User: The target is kinesin light chain from Dikarya, possibly a single domain of it.

Target sequence: MANLASTLWQQGKLDEAEELETQVLEARKRVLGPEHPSTLTSMANLASTLWQQGKLDEAEELETQHG

Starting nanobody, numbered sequentially: DVQLVESGGGLVQAGGSLRVSCAASGRTSYTSAMGWFRQAPGKEREFVAAIIWIGDVTYYADSVKGRFTISRDSAKNTVYLQMNSLKPEDTAVYYCAAADTIYADSYYDPSIYDYWGQGTQVTVSS

Predicted structure:
Amino acid sequence: MANLASTLWQQGKLDEAEELETQVLEARKRVLGPEHPSTLTSMANLASTLWQQGKLDEAEELETQHG
Amino acid sequence: DVQLVESGGGLVQAGGSLRVSCAASGRTSYTSAMGWFRQAPGKEREFVAAIIWIGDVTYYADSVKGRFTISRDSAKNTVYLQMNSLKPEDTAVYYCAAADTIYADSYYDPSIYDYWGQGTQVTVSS
Repeated sequence: MANLASTLWQQGKLDEAEELETQVLEARKRVLGPEHPSTLTSMANLASTLWQQGKLDEAEELETQHG
Repeated sequence: DVQLVESGGGLVQAGGSLRVSCAASGRTSYTSAMGWFRQAPGKEREFVAAIIWIGDVTYYADSVKGRFTISRDSAKNTVYLQMNSLKPEDTAVYYCAAADTIYADSYYDPSIYDYWGQGTQVTVSS
């Protein structure tokens, strides 16, 4: 699923990337926990996508929640 | 988009220390990962270290573990590579790189990095 997000970025489909990254992040939080390196990587991917979409407040909120 | 500028390279004696910096402009505060790669003459570019934007999760090549430390200053959009116990084998051009998104266990692969700096020369004399 993470590889699909990279493909969506290449195609400019950032709304779809955000949806996918959100689903992956929630699953990793539940399965691996919020501090697992894979979960943190998913959080970083989502923040990057939000920033690229111009959703700067949401990106900053995600960063500060964990930070 | 994202512009990366390395600085801090130079000449240092074996056993010495040096810190290189990568200043990022644009939206680099929110790239998923930043890293350092290096390339010696006649060799392929090799992974040195990477840091994940959230949680400051770090990865290192085996050849530099225990000697190099990657860190960042989120307030200044800057990534550092502190290089201690330098060896002549560490001589290379050091490149900063950043990736918009990263997937698991791909941090070592230069092909996943979207943005690259111009490089800074580090020379370690014996």

Advisor: All structures and binding effects here are computed rather than measured, so they may be mistaken.

User: What do Tyr30Phe and Trp53Leu do together? The binder's Tyr30, in CDR1, packs against target Ala47, Trp51 and Ala59, and its backbone hydrogen-bonds to Ser48. Trp53, in CDR2, has no stable contact.

Advisor: Predicted binding is about unchanged, so the starting design remains the baseline. The mutant cannot be placed reliably on the target, leaving its contacts unknown.

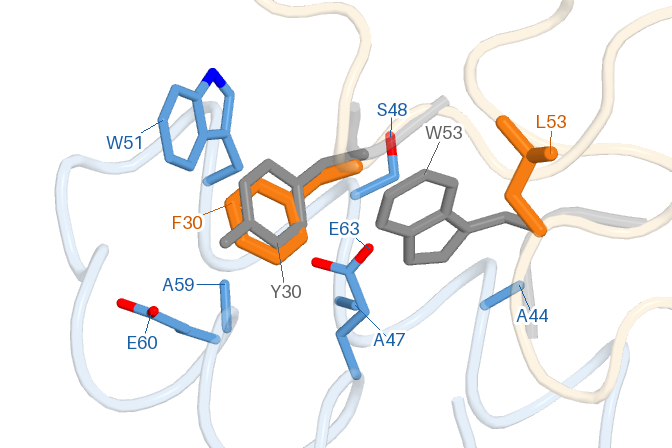
Tyr30Phe and Trp53Leu near target Trp51 and Glu63, with old side chains gray, new ones orange and target residues blue. Throughout, dashed lines are the polar contacts of just the one model drawn; the text goes by what most predictions agree on, which may be fewer bonds.

User: What if Tyr30Phe is paired with Gly55Pro? The binder's Gly55, in CDR2, only grazes target Leu40 and His66.

Advisor: Predicted affinity falls, and the pose is uncertain. Phe30 is also in the previous mutant, so suspicion falls on proline, which may restrict a loop that needs glycine's flexibility.

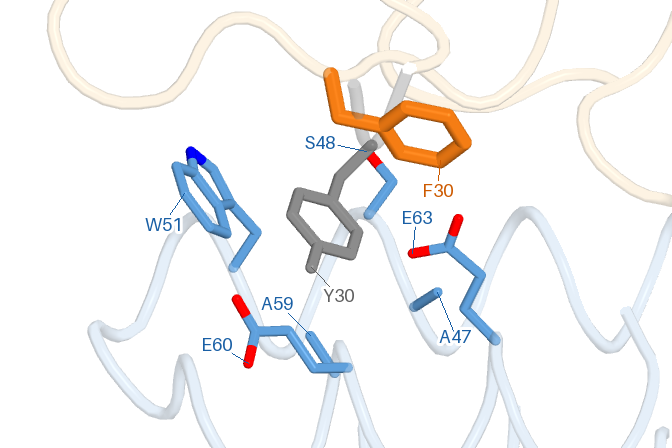
Tyr30Phe, laid onto the baseline pose, near target Ala47, Trp51 and Ala59.

User: And Gly55Pro with Arg27Asp? The binder's Arg27, in CDR1, hydrogen-bonds to target Gln52.

Advisor: This pair is predicted to be harmful, with no dependable pose. Aspartate reverses the charge and may be too short to reach Gln52, but proline could equally be responsible.

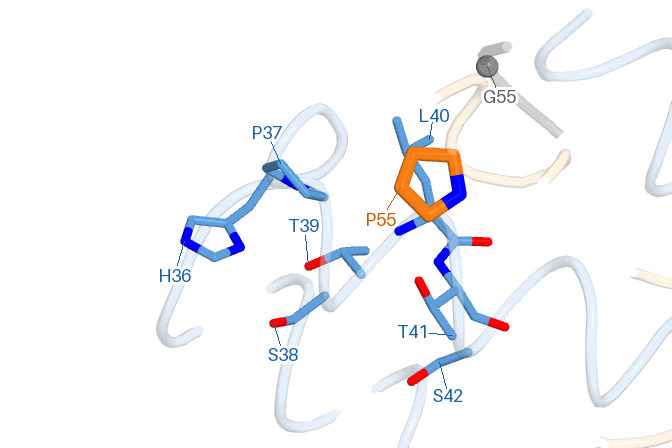
Gly55Pro, laid onto the baseline pose, near target Pro37, Leu40 and Thr41.

User: The binder's Val57, in CDR2, rests against target Pro37 and Leu40. How does Val57Tyr fare?

Advisor: It is less likely to bind, by the model. No clear pose emerges, but an aromatic ring may be too bulky for this small hydrophobic patch.

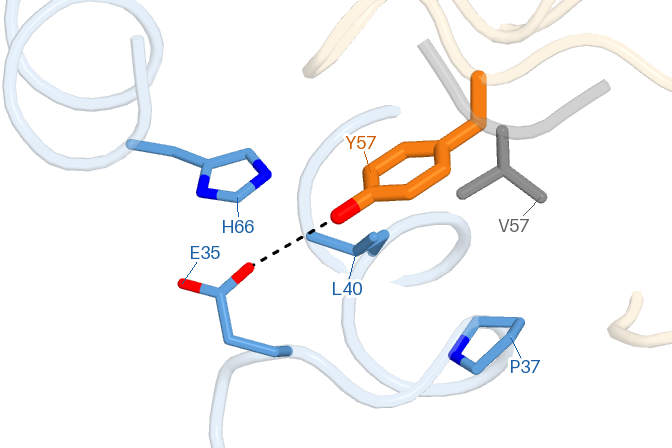
Val57Tyr near target Pro37 and Leu40.

User: What about Val57Met, against the same target residues?

Advisor: Predicted binding is reduced, and the placement is again unresolved. Since flexible, nonpolar methionine also loses, the patch probably prefers valine's compact, branched shape.

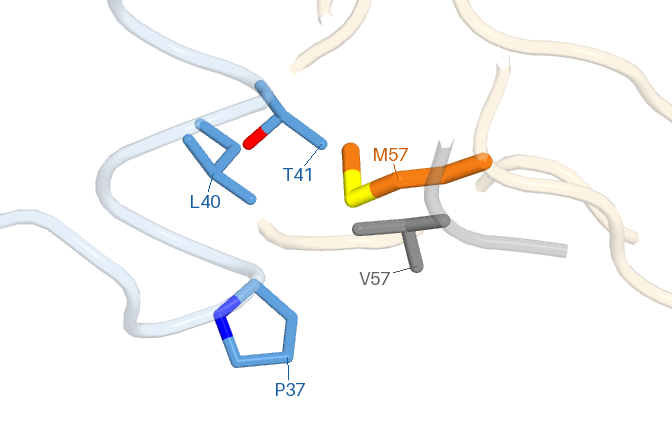
Val57Met near target Pro37, Leu40 and Thr41.

User: Next are Tyr30Arg and Gly55Ala, changing the binder's ring beside target Trp51 and its glycine near Leu40.

Advisor: The mutant is inferior by the score and lacks a trustworthy pose. Arginine may suit the nonpolar surface poorly, or position 55 may have no room for a side chain. The effects cannot be separated.

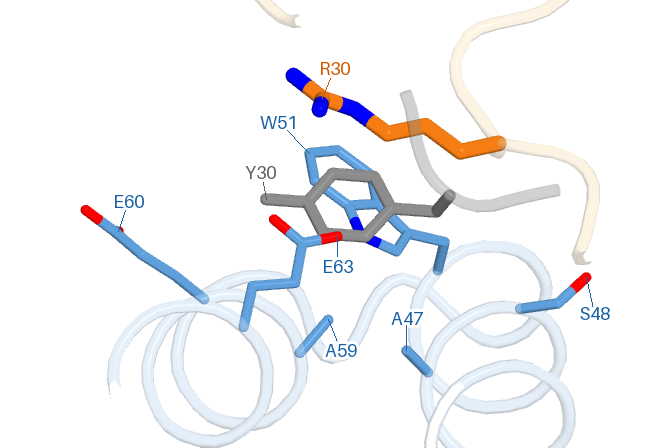
Tyr30Arg near target Ala47, Trp51 and Glu63.

User: How about Thr101Ile with Ile102Ala, in CDR3? The binder's Thr101 touches target Trp9 and Asn45. Ile102 packs against Thr41 and makes a backbone hydrogen bond to Asn45.

Advisor: Predicted affinity rises, and this mutant becomes the baseline. Ile101 keeps Trp9 and Asn45 while reaching target Ala5 and Ser6. Ala102 gives up Thr41 but retains the backbone bond, and binder Ser32 loses its bond to the backbone of target Ala44. Fuller nonpolar packing beside Trp9 is a plausible reason, though neither replacement is tested alone.

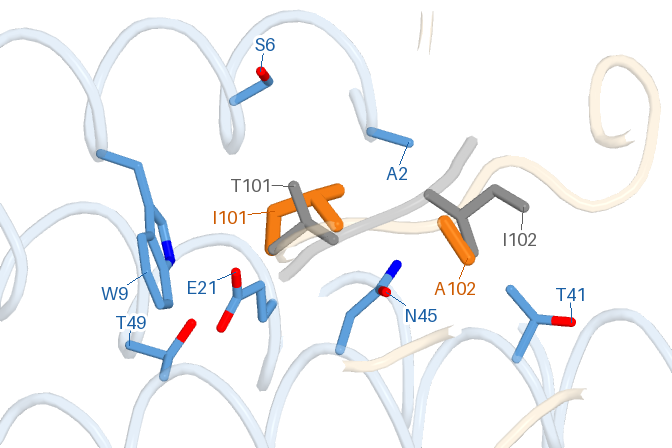
Thr101Ile and Ile102Ala near target Ser6, Trp9, Thr41 and Asn45.

User: From there, what do Tyr59His and Ile101Leu do? The binder's Tyr59, in CDR2, just brushes target Pro37, while Ile101 contacts Ala5, Ser6, Trp9 and Asn45.

Advisor: They are predicted to be harmless, and the baseline stays. Leu101 covers the same residues, suggesting that either branching pattern fits. His59 makes no lasting contact, and binder Tyr30 loses its packing on target Ala47 and Ser48.

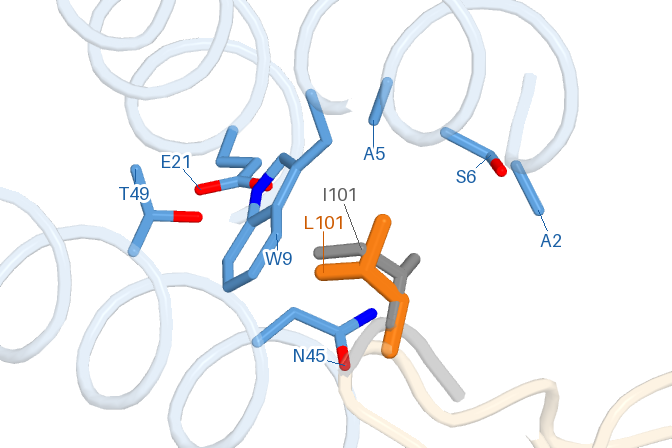
Ile101Leu near target Ala5, Ser6, Trp9 and Asn45.

User: Consider Ile54Phe with Asp100Gly. The binder's Ile54, in CDR2, sits against target Met43, Ala44, Leu62, Glu63 and His66. Asp100, in CDR3, lies on Trp9, with a backbone hydrogen bond to Ser48.

Advisor: Predicted binding is reduced, and the model finds no convincing pose. Phenylalanine might crowd the site isoleucine fills, while glycine removes the side chain beside Trp9 and could loosen CDR3. Either could explain the drop.

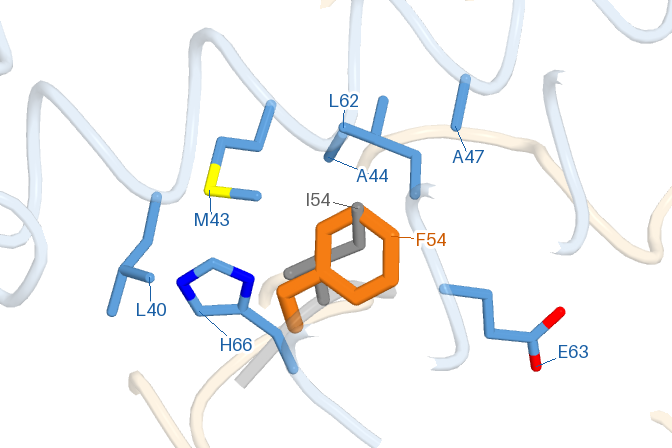
Ile54Phe near target Met43, Ala44, Leu62 and His66.

User: What of Ser32Ala with Trp53Arg? The binder's Ser32, in CDR1, touches target Ala44 and Asn45 and hydrogen-bonds to the latter. In this baseline, Trp53 hydrogen-bonds to Glu63.

Advisor: The pair is predicted to be helpful and is carried forward. Ala32 keeps the packing without the hydrogen bonds, and Arg53 only skims Glu63. Binder Tyr30 gains contact with target Ala59 and Glu63, including a hydrogen bond to the glutamate. Alanine may be easier to bury than serine, and arginine complements Glu63's charge, but neither can be credited individually.

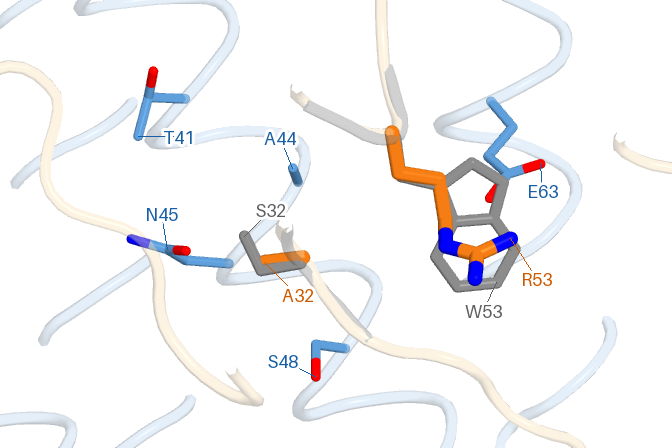
Ser32Ala and Trp53Arg near target Ala44, Asn45 and Glu63.

User: Does Asp109Asn matter? This binder residue in CDR3 has no consistent target contact.

Advisor: Predicted affinity holds level, so the baseline is kept. Asn109 also makes no regular contact, which probably explains why removing the charge matters little.

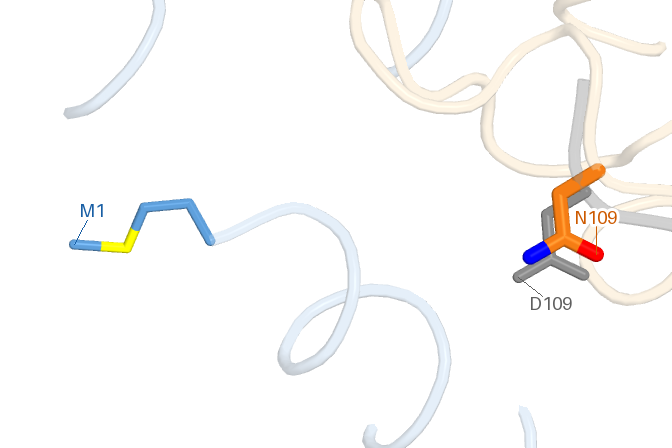
Asp109Asn with target Met1.

User: What happens with Tyr30Phe and Ile101Arg? The binder's Tyr30 now touches target Ala47, Ser48, Trp51, Ala59 and Glu63, hydrogen-bonding to Ser48 and Glu63. Ile101 still sits beside Trp9 and Asn45.

Advisor: Predicted binding is essentially unchanged, and neither replacement is adopted. Phe30 keeps only its packing on Ala47, Ser48 and Trp51. Arg101 lies along Trp9, forms a salt bridge with target Glu21, and hydrogen-bonds to Ser6, Thr49 and the Asn45 backbone. Binder Tyr103 shifts from target Asn3 to Ser6, and Ala32 loses Asn45. The new polar bonds may merely offset these losses and the cost of shedding water.

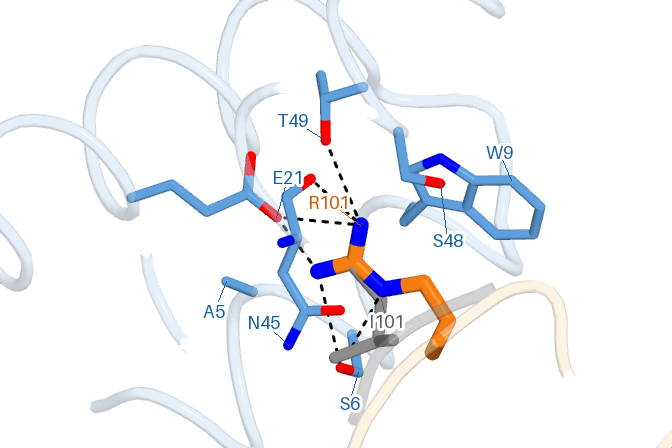
Ile101Arg near target Ser6, Trp9, Glu21 and Thr49.

User: And Tyr30Val alone, replacing that same binder ring along target Ala47, Trp51 and Glu63?

Advisor: Predicted affinity rises sharply, making this the new baseline. Val30 touches only Trp51, but binder Arg27 now packs against target Trp9 and hydrogen-bonds to both the side chain and backbone of Ser48. The smaller residue probably lets CDR1 settle differently, bringing Arg27 further into the interface. A residue with many contacts can still hold back its neighbors.

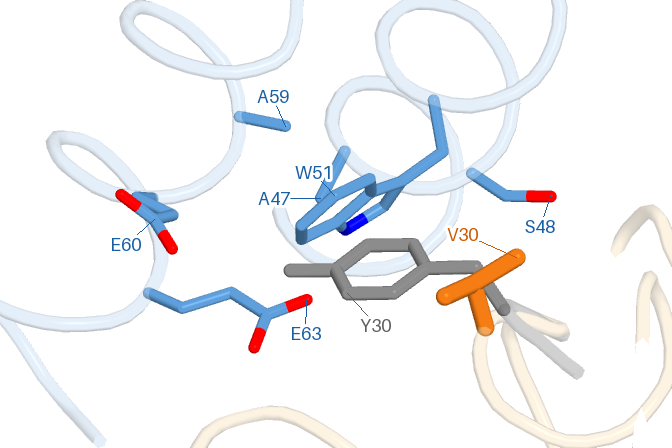
Tyr30Val near target Ala47, Ser48 and Trp51.

User: What about Val57Arg with Ala102Ser? The binder's Val57 still meets target Pro37 and Leu40, and Ala102's backbone bonds to Asn45.

Advisor: This mutant is far less likely to bind, by the model, and has no reliable pose. A long, charged residue on that hydrophobic patch is the likelier cause, given the other results at position 57, though serine may contribute.

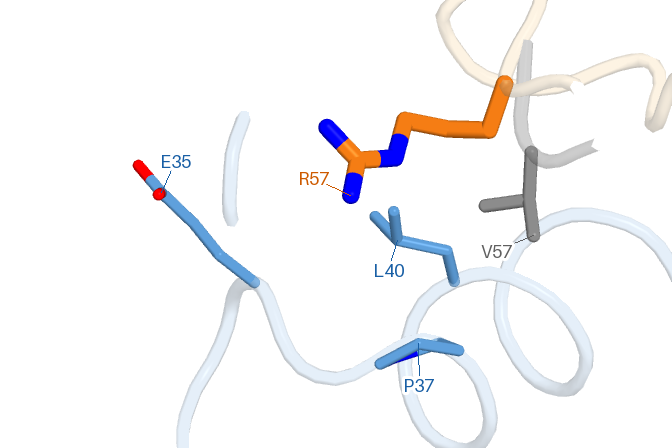
Val57Arg near target Glu35, Pro37 and Leu40.

User: How does Arg27Gln do? The binder's Arg27 packs against target Trp9 and Gln52 and hydrogen-bonds to Ser48 and Gln52.

Advisor: Predicted binding is greatly reduced. Gln27 retains only a faint contact with Gln52. Binder Ser29 gains target Trp51, and Val30 gains Gln52 and a backbone bond to Ser48, without making up the loss. Glutamine probably lacks the reach and the flat, charged group needed to meet Trp9 and Ser48 together.

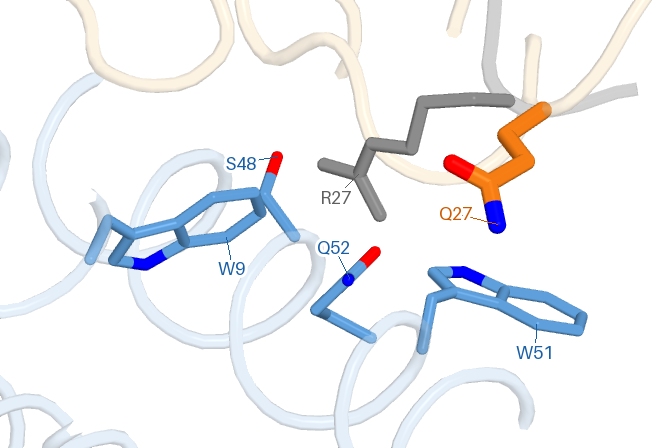
Arg27Gln near target Trp9, Ser48 and Gln52.

User: And Thr31Ser with Ala104Asn? The binder's Thr31, in CDR1, lightly touches target Ser48, and Ala104, in CDR3, rests on Thr41.

Advisor: The pair is inferior by the score, so the baseline stands. Ser31 keeps the faint contact, while Asn104 keeps Thr41 and adds packing and a hydrogen bond to target Ser38. These contacts do not explain the decline.

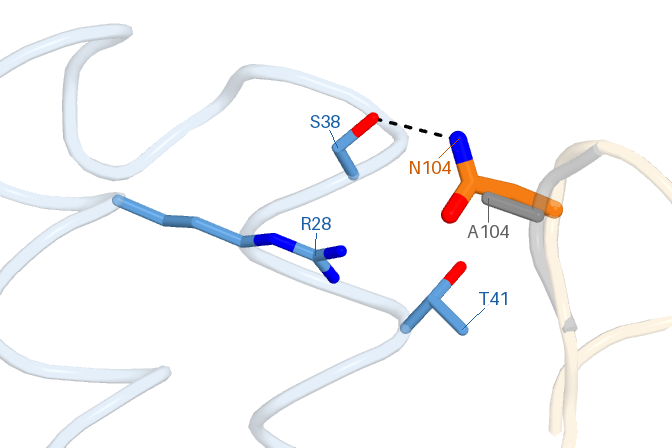
Ala104Asn near target Ser38 and Thr41.

User: Which design is best overall?

Advisor: The one carrying Tyr30Val, Ser32Ala, Trp53Arg, Thr101Ile and Ile102Ala. It is far superior to the start by the score, and its predicted interface is confident.

Final sequence: DVQLVESGGGLVQAGGSLRVSCAASGRTSVTAAMGWFRQAPGKEREFVAAIIRIGDVTYYADSVKGRFTISRDSAKNTVYLQMNSLKPEDTAVYYCAAADIAYADSYYDPSIYDYWGQGTQVTVSS

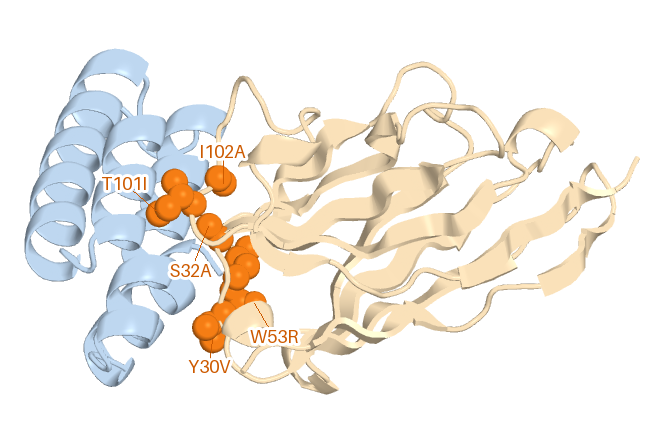
The final complex, with the target pale blue, the binder pale orange and side chains that differ from the start as orange spheres.

User: What does this target want from a binder?

Advisor: On its helical surface, the predictions favor arginine at binder position 27, spanning target Trp9, Ser48 and Gln52, with a small valine at 30 against Trp51. In CDR2 they favor keeping Ile54 against target Met43, Ala44 and Leu62, and compact Val57 on Pro37 and Leu40.

In CDR3, binder positions 100 and 102 supply backbone hydrogen bonds to target Ser48 and Asn45, Tyr103 bonds to Asn3, and Ala104 rests on Thr41. Position 101 appears to suit a sizeable side chain against Trp9, with leucine and arginine tolerated in place of isoleucine. Binder Ala32 fits against target Ala44 and Asn45, and Arg53 forms a salt bridge with Glu63 in the final model, though their benefit is seen only jointly.

The predictions argue against shortening Arg27, restoring tyrosine at 30 or enlarging Val57. Less certainly, since those replacements come in pairs, they also discourage changing Gly55, putting a ring at 54 or placing glycine at 100.